# A nanobody on the surface of a ribonuclease P protein

The surface covered by this nanobody ran from a helix, across a sheet and its adjoining loops, to a stretch near the target's C-terminus. The target was the protein component of ribonuclease P from Thermodesulfobacteriaceae. Every structure and binding effect described here was computed, not measured.

Target sequence: MSSLKKEGLSSKERLTLNKDFKRVFKEGKKIWVGRHLLIIYCPNQLGLRRLGLVVSGKIGKAVERNKVKRLLRELFRKNKELFPEGVDLIMIPHPNLKNLSYGELLELVRKNLSSGRNRNLNAEKTFA

Starting nanobody: QVQLVESGGGLVQAGGSLRLSCAASGSISSKHTMGWYRQAPGKQRELVAAIYSDGGTNYADSVKGRFTISRDNAKNTVYLQMNSLKPGDTAVYYCNLAEGRRWTVLSYWGQGTQVTVSS

A model of the two together, with the target as the first chain:
Amino acid sequence: MSSLKKEGLSSKERLTLNKDFKRVFKEGKKIWVGRHLLIIYCPNQLGLRRLGLVVSGKIGKAVERNKVKRLLRELFRKNKELFPEGVDLIMIPHPNLKNLSYGELLELVRKNLSSGRNRNLNAEKTFA
Amino acid sequence: QVQLVESGGGLVQAGGSLRLSCAASGSISSKHTMGWYRQAPGKQRELVAAIYSDGGTNYADSVKGRFTISRDNAKNTVYLQMNSLKPGDTAVYYCNLAEGRRWTVLSYWGQGTQVTVSS
């Protein structure tokens, strides 16, 4: 059994390199969560989810931007099963996201995303 | 759908070279990723190398400087040039193609090709 935290956000789960952000922006699929959040994602061939955040100055001052970043990281780390495995994801909040509680954001995510999420990232064929 | 056909495996002496090919056919998205994985008996599969639609690459530390992944987009074929082969590179090598869909990823695997490196 893995010792990884179910709700943790390890360094392996963070998108940090500029080349990786550029790839996701260029080639990723886009999905909107209401009018509050844009998620861009693409396969990474790593077998794990990696999260990057792009929070613009339009959100507000540093305190407000950091609040939004914490909210999005919490959403991801507490609800990893809602996101496809083996993808790099970039989350880009609209300024109006700062007006949502965690519970409101989570409810919007669940309503706007398939409950089945990615059932089978590797299901077409399986390693022995 | 998508079919992947690997070729180029075989028996080679340590220090030798092999070139693996993986030809993809079917209804393939223009924005997909491909990768080579390997699995030795009794071990878990591991990523060897990946190549992305933008030409970027990623390599396992154990093969950096010895293996090179490349792609011919016109033929939808990915290659793995394997130089300075070691007995520890002995495994079944699998090709993978992955493409994003609406809130999901489709992933396809080949049947694998055996690479055996004798000492």
């Amino acid at each position: 059994m893995s010792s990884l935290k179910k709700e943790g956000l390890s360094s392996k789960e963070r998108l940090t390199l500029n080349k990786d952000f550029k790839r996701v922006f260029k080639e990723g699929k886009k999905i909107w969560v209401g009018r509050h959040l844009l998620i861009i994602y693409c396969p990474n061939q790593l077998g794990l989810r990696r999260l990057g955040l792009v929070v613009s100055g339009k959100i507000g001052k540093a305190v407000e931007r950091n609040k939004v970043k914490r909210l999005l990281r919490e959403l991801f780390r507490k609800n990893k099963e809602l996101f496809p495995e083996g993808v790099d994801l970039i989350m880009i909040p609209h300024p109006n996201l700062k007006n949502l509680s965690y519970g409101e954001l989570l409810e919007l995510v669940r309503k706007n995303l398939s409950s089945g999420r990615n059932r089978n990232l590797n299901a077409e064929k399986t390693f022995a | 759908q998508v079919q992947l056909v690997e070729s180029g495996g075989g028996l080679v002496q340590a220090g030798g070279s092999l070139r693996l090919s993986c030809a993809a056919s079917g209804s393939i998205s223009s924005k997909h990723t491909m990768g080579w994985y390997r699995q030795a008996p009794g071990k878990q599969r591991e990523l060897v190398a990946a190549i992305y639609s933008d030409g970027g690459t990623n390599y396992a530390d154990s093969v950096k400087g010895r293996f090179t992944i490349s792609r011919d987009n016109a033929k939808n074929t990915v290659y793995l040039q394997m130089n300075s082969l070691k007995p520890g590179d002995t495994a079944v090598y699998y090709c993978n193609l992955a493409e994003g869909r609406r809130w999901t990823v489709l992933s396809y695997w080949g049947q694998g090709t055996q690479v055996t490196v004798s000492s």

Numbering is sequential along each chain and follows no antibody scheme. Each round placed substitutions in the working design, the best nanobody so far.

## The binding loops and the target's sheet

Round 1 tried G35->D/L106->F. G35 in CDR1 had only grazed target Q45, as L106 in CDR3 had target L121. The prediction classed the mutant as strongly affinity-reducing, and the starting design stayed. No reliable pose emerged; possibly aspartate crowded a space that suited glycine.

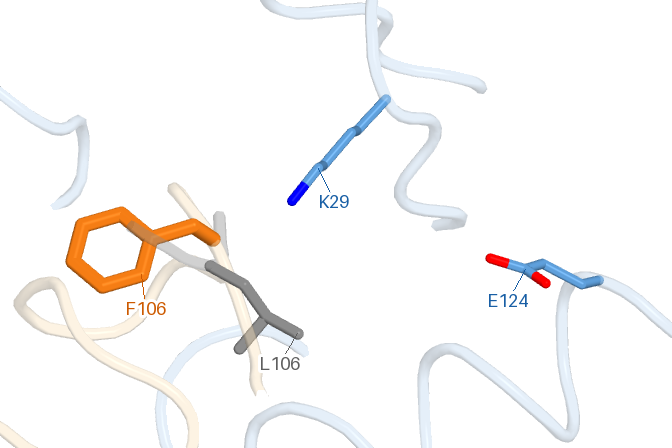
L106->F with target K29 and E124, showing the old side chain in gray, the new in orange and target residues in blue. The close-ups each come from a single predicted structure, whose polar contacts are dashed; only those that persist from model to model count as bonds in the text.

Round 2 tried K31->P/Y52->H. K31 in CDR1 had hydrogen-bonded to the backbone of target K26 and touched E27, while Y52 in CDR2 had met target R23 and N44. The pair was predicted to be favorable for binding and became the working design. P31 nestled against target E27, K29, C42 and P43, whereas H52 kept only R23. Proline's compact ring may have fitted this patch while stiffening the loop, although neither substitution was tested alone.

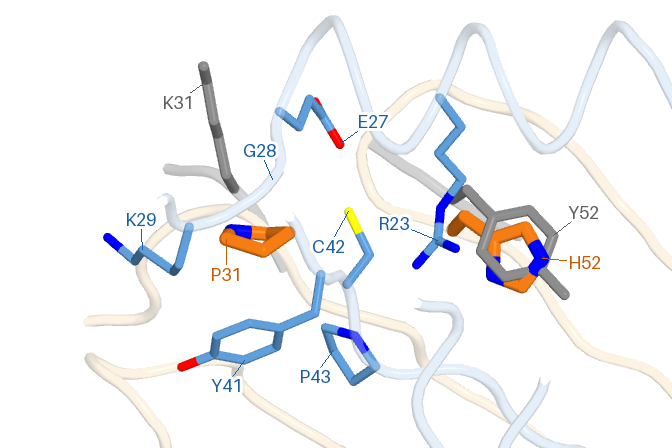
K31->P/Y52->H with target R23, E27, K29, C42 and P43.

Round 3 tried M34->L/W103->L. M34 in CDR1 had brushed target Q45. W103 in CDR3 had lain among target I31, I39, Y41, F83, P84, L89 and L113, hydrogen-bonding to the L82 backbone. For binding to the target, the pair was computed to be very harmful and was dropped. The variant could not be placed reliably. Leucine probably could not replace a broad ring that both filled a hydrophobic pocket and donated a hydrogen bond.

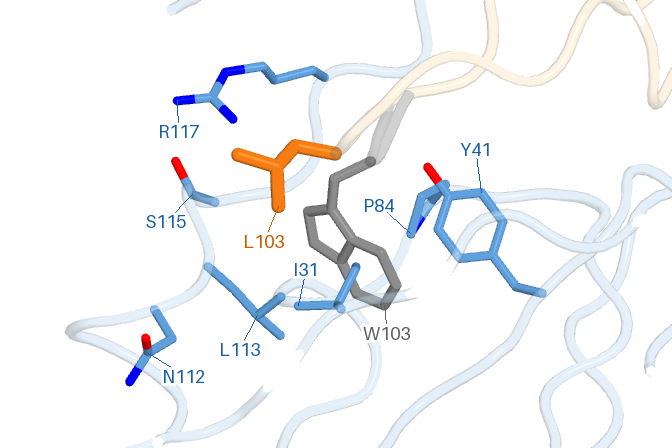
W103->L with target I31, Y41, P84 and L113.

Round 4 tried R101->Q/V105->L in CDR3. The R101 backbone had bonded to target Y41, and V105 had touched target P43 and N118 while pairing backbones with R119. The variant probably bound worse, by prediction, and was set aside. Q101 kept its bond, and L105 reached target G86 and V87. Binder R102 lost target I31, but these mixed changes did not clearly explain the decline.

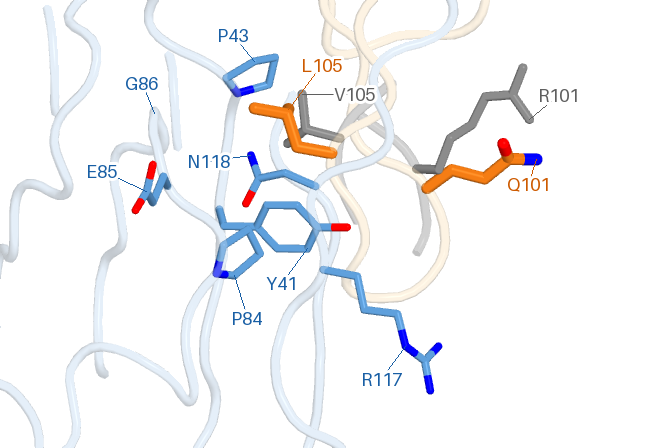
R101->Q/V105->L with target Y41, P43, G86 and N118.

Round 5 tried P31->R/T104->N. P31 had covered target E27, K29, C42 and P43, and T104 in CDR3 had hydrogen-bonded to target Y41 and R117. The predicted effect on binding, judged against the working design, was a reduction. R31 retained only target E27, and N104 only target Y41, so either loss could have contributed.

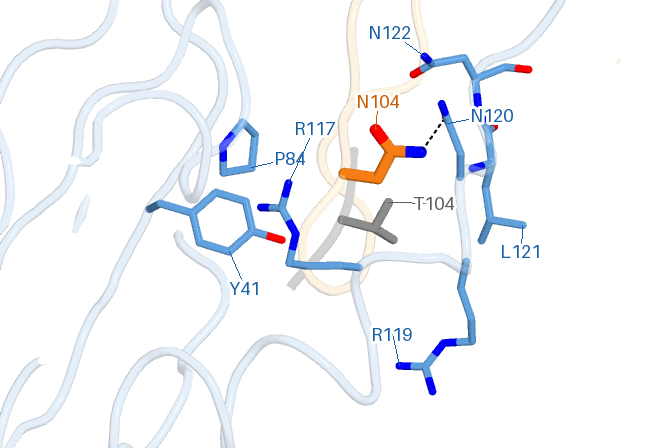
T104->N with target Y41, R117 and R119.

## Around target Q45 and the neighboring helix

Round 6, still built on the round 2 design, tried T33->K/A50->S. T33 in CDR1 had rested against target P43, N44 and Q45, and A50 in CDR2 against Q45. The mutant was classed as strongly affinity-reducing in the prediction. No dependable pose was found, perhaps because lysine was too long for the space around the target loop.

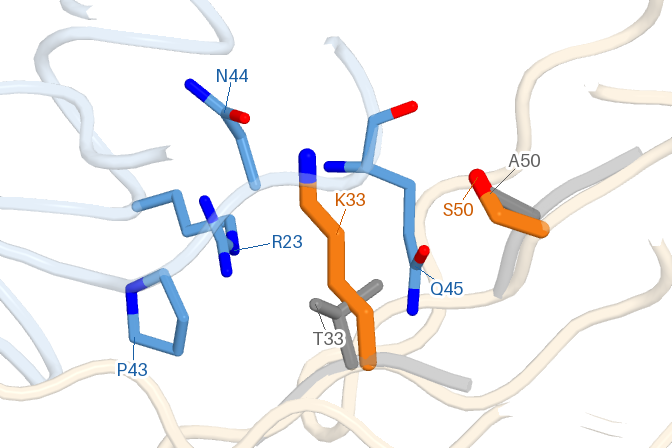
T33->K/A50->S laid onto the earlier pose, with target P43, N44 and Q45.

Round 7 tried D54->N/S107->G. D54 in CDR2 had touched target R23 and E27, while S107 in CDR3 had skimmed target R119 and N120. The pair was predicted to be highly unfavorable for binding. Its placement was uncertain, but removing a negative charge beside target R23, or loosening CDR3 with glycine, might have been costly.

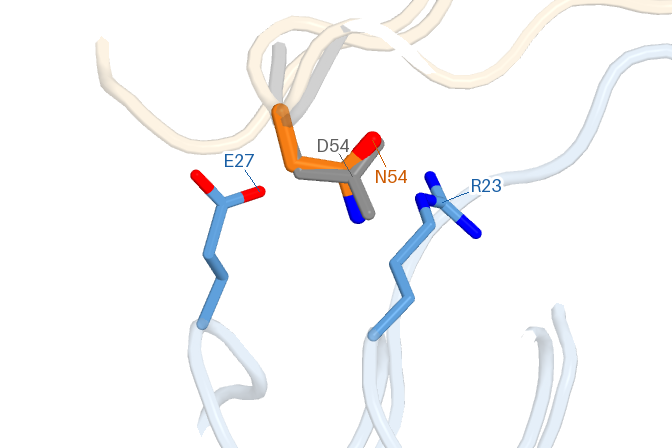
D54->N laid onto the earlier pose, with target R23 and E27.

Round 8 tried P31->L/W103->L, replacing the proline beside target E27, K29, C42 and P43 and the tryptophan in the hydrophobic pocket. For modelled binding, this was very harmful. The pose shifted: L31 kept target C42 and P43, while L103 packed against only target I31 and L113 and lacked the bond to L82. Together with round 3, this suggested that leucine underfilled the pocket, though it was never tried alone.

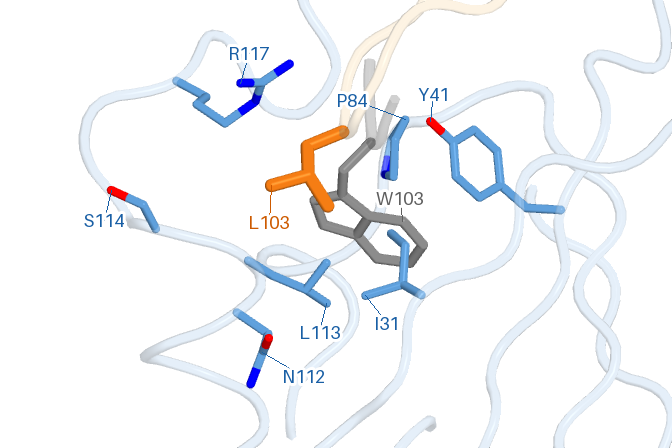
W103->L with target I31, Y41, L113 and R117.

Round 9 tried T33->L/N96->D. Both old residues had hydrogen-bonded to target Q45, T33 through its backbone and N96, in CDR3, through its side chain. The variant was expected to bind far worse, and it gave no trustworthy pose. Leucine may have crowded the site, and aspartate cannot donate a side-chain hydrogen bond as asparagine can.

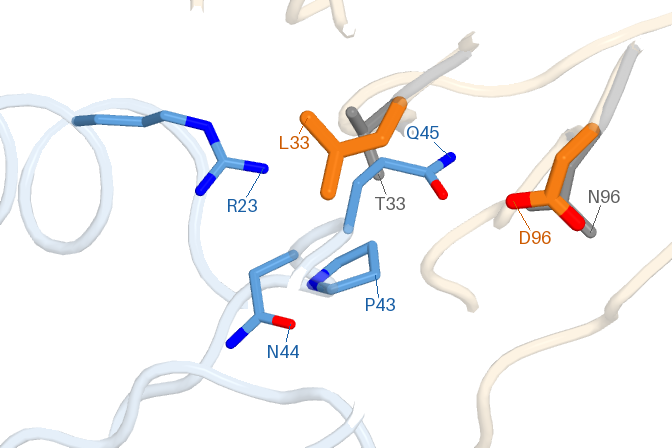
T33->L/N96->D laid onto the earlier pose, with target P43, N44 and Q45.

Round 10 tried P31->K/S53->A. P31 had packed beside target E27, to which S53 in CDR2 had hydrogen-bonded. Against the working design, the computed effect on binding was a large reduction. K31 scarcely reached target E27, and A53 touched it without bonding. Losing both the proline's packing and the serine's hydroxyl was a plausible cause.

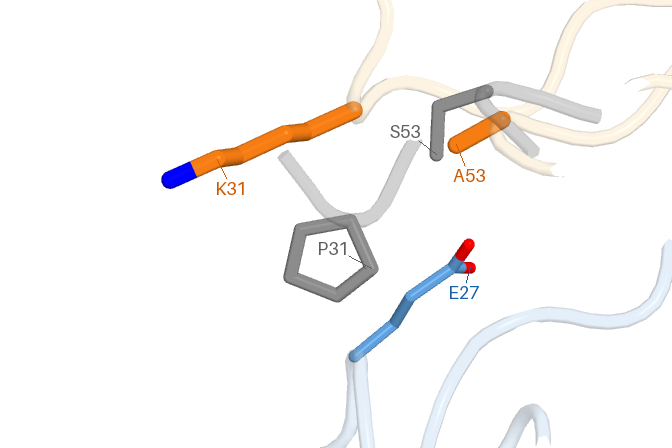
P31->K/S53->A with target E27, the old binder laid onto the new pose.

Round 11 tried P31->I/S53->K, changing the same two partners of target E27. The predicted classification was affinity-reducing. I31 made no lasting contact, and K53 lay against target E27 without the serine's hydrogen bond. An opposite charge nearby apparently did not make up for what the pair removed.

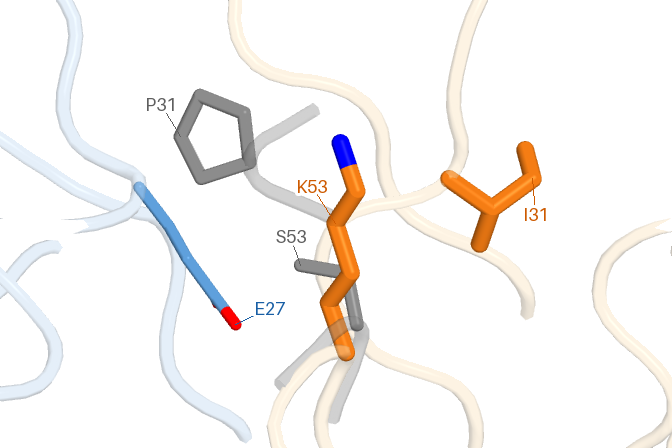
P31->I/S53->K with target E27, the old binder laid onto the new pose.

Round 12 tried N96->G/S107->E. N96 had bonded to target Q45, and S107 had lightly touched target R119 and N120. The pair was strongly unfavorable for predicted binding, leaving the round 2 design in place. No pose was convincing, but glycine had no side chain to offer target Q45, which may have mattered.

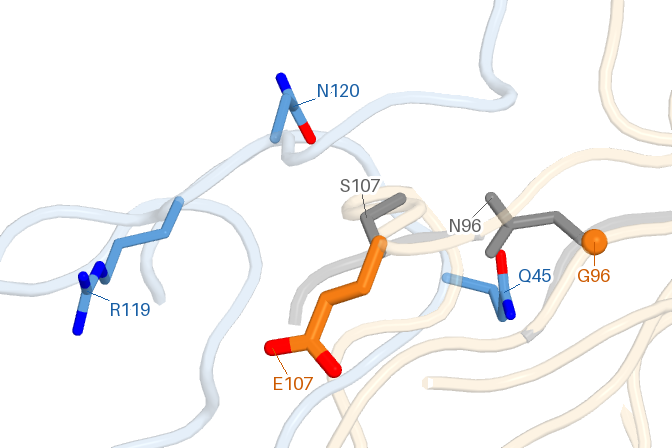
N96->G/S107->E laid onto the earlier pose, with target Q45, R119 and N120.

Round 13 tried M34->F/H52->W. M34 had made marginal contact with target Q45, and H52 had leaned on target R23. For binding to the target, the pair was predicted to be beneficial, and it was carried forward. W52 spanned target R23 and N44, and binder A98 gained target P43. F34 still hardly met the target. The larger ring at position 52 may have added useful contact, or phenylalanine may have braced CDR1 from within.

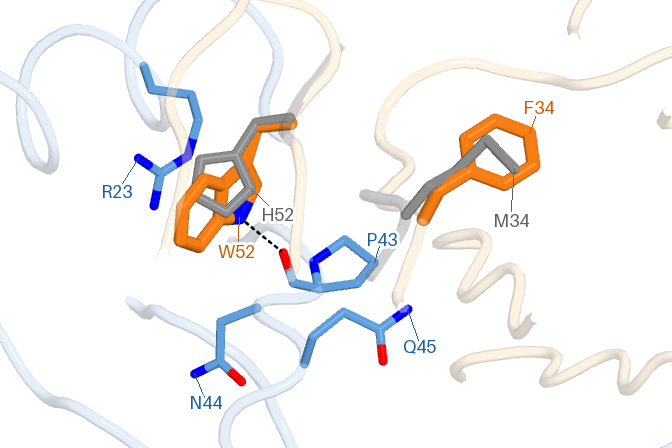
M34->F/H52->W with target R23, P43, N44 and Q45.

Round 14 tried H32->P/T33->S in CDR1. H32 had grazed target P43, and T33 had packed along target P43 to Q45. The variant probably bound far worse, according to the prediction, and was dropped. S33 gained a hydrogen bond to target Q45 but lost threonine's packing, P32 made no steady contact, and binder P31 left target K29, C42 and P43. Adjacent prolines may have reshaped the loop at a cost that new hydrogen bonds could not repay.

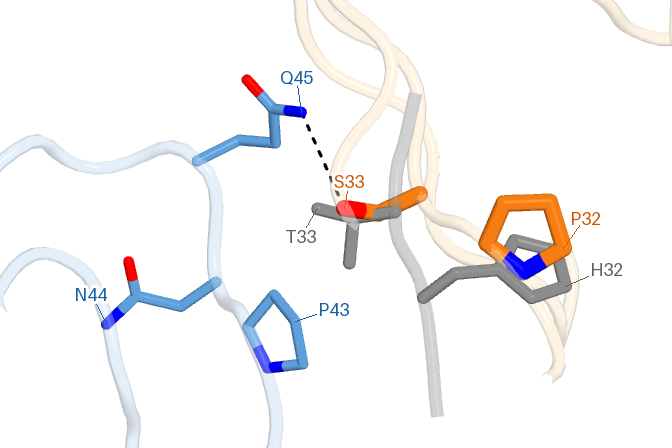
H32->P/T33->S with target P43, N44 and Q45.

Round 15 tried G35->L/W52->F. G35 had just reached target Q45, and W52 had covered target R23 and N44. Judged against the working design, the modelled effect on binding was a large reduction, with no reliable pose. As in round 1, a side chain at position 35 may have lacked room, though the other substitution could not be excluded.

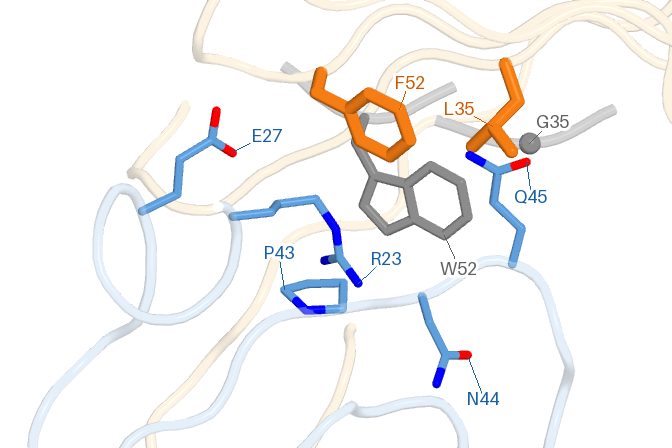
G35->L/W52->F with target R23, N44 and Q45.

## CDR3 beside target P43 and the C-terminal stretch

Round 16 tried S30->D/V105->F. S30 in CDR1 had skimmed target E27 and K29, while V105 had touched target P43 and paired backbones with R117 and R119. The prediction classed this mutant as affinity-reducing, so the round 13 design stayed. D30 hardly touched the target. F105 reached target G86 and V87 but lost the backbone pairing. Leucine had reached the same residues in round 4, hinting that extra bulk here brought little benefit.

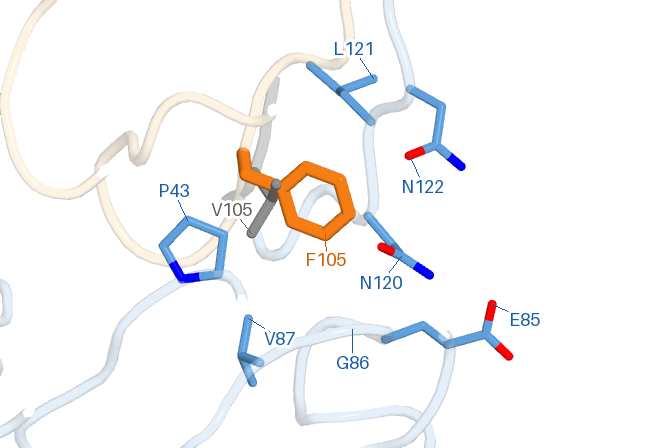
V105->F with target P43, G86 and V87.

Round 17 tried W52->H/G100->I. W52 had lain against target R23 and N44, and G100 in CDR3 had only brushed target K29 and P43. The pair was predicted to be favorable for binding and became the working design. I100 packed against target Y41, C42 and P43, while H52 kept only R23. Binder Y37, D54 and T57 gained hydrogen bonds to target Q45, E27 and K19, respectively. Isoleucine plausibly filled space that glycine had left empty, although its contribution was not isolated.

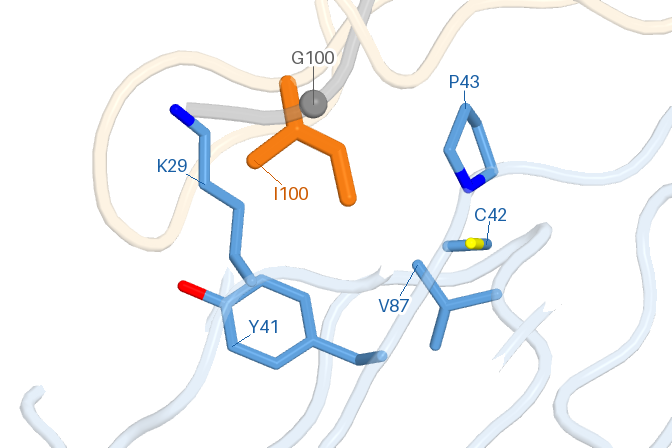
G100->I with target K29, Y41, C42 and P43.

Round 18 tried I100->R/L106->I. I100 had covered target Y41 to P43, and L106 had rested on target R119. For binding to the target, the pair was computed to be very harmful and was discarded. No dependable pose resulted; a long, charged arginine may have suited the largely nonpolar patch poorly.

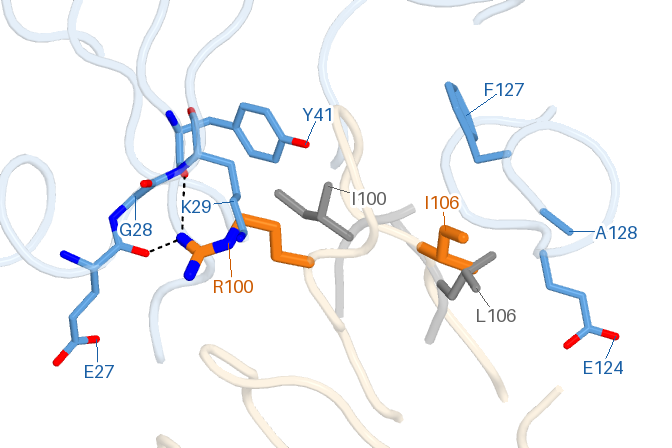
I100->R/L106->I with target E27, K29, Y41 and F127.

## What this surface asked of a binder

The best design overall came from round 17. It carried K31->P/M34->F/Y52->H/G100->I and was predicted to bind far better than the start, with a confidently modelled interface.

Final nanobody: QVQLVESGGGLVQAGGSLRLSCAASGSISSPHTFGWYRQAPGKQRELVAAIHSDGGTNYADSVKGRFTISRDNAKNTVYLQMNSLKPGDTAVYYCNLAEIRRWTVLSYWGQGTQVTVSS

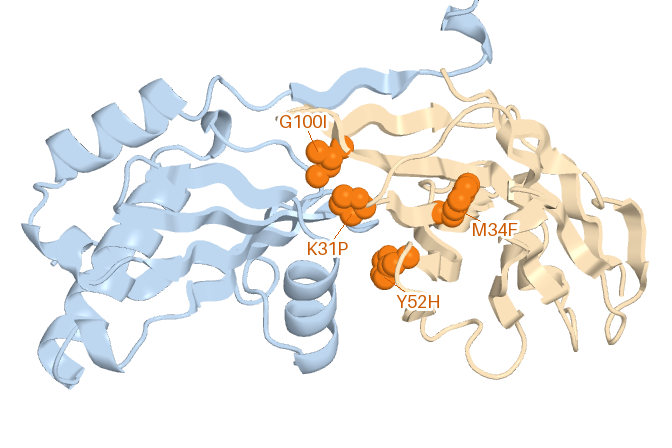
The final complex, with the target pale blue, the binder pale orange and side chains that differ from the start as orange spheres.

The predictions favored a CDR3 anchored by tryptophan at 103 in the pocket formed by target I31, Y41, F83, P84 and L113. They also favored a nonpolar isoleucine at 100 and a compact valine at 105, with the loop's backbone paired along target R117, R119 and L121. In CDR1 they preferred proline at 31. Around target Q45, they favored keeping the binder's small T33, G35 and A50 and its hydrogen-bonding N96. Facing the helix, they favored the binder's S53 hydroxyl, an acidic D54 and a ring at 52, where both histidine and tryptophan appeared in improved designs.

Because substitutions always came in pairs, each preference remained an inference. Within that limit, the predictions argued against shrinking binder W103, enlarging positions 33, 35 or 105, replacing P31 or following it with another proline, putting arginine at 100, and removing the hydrogen-bond partners of target E27 and Q45.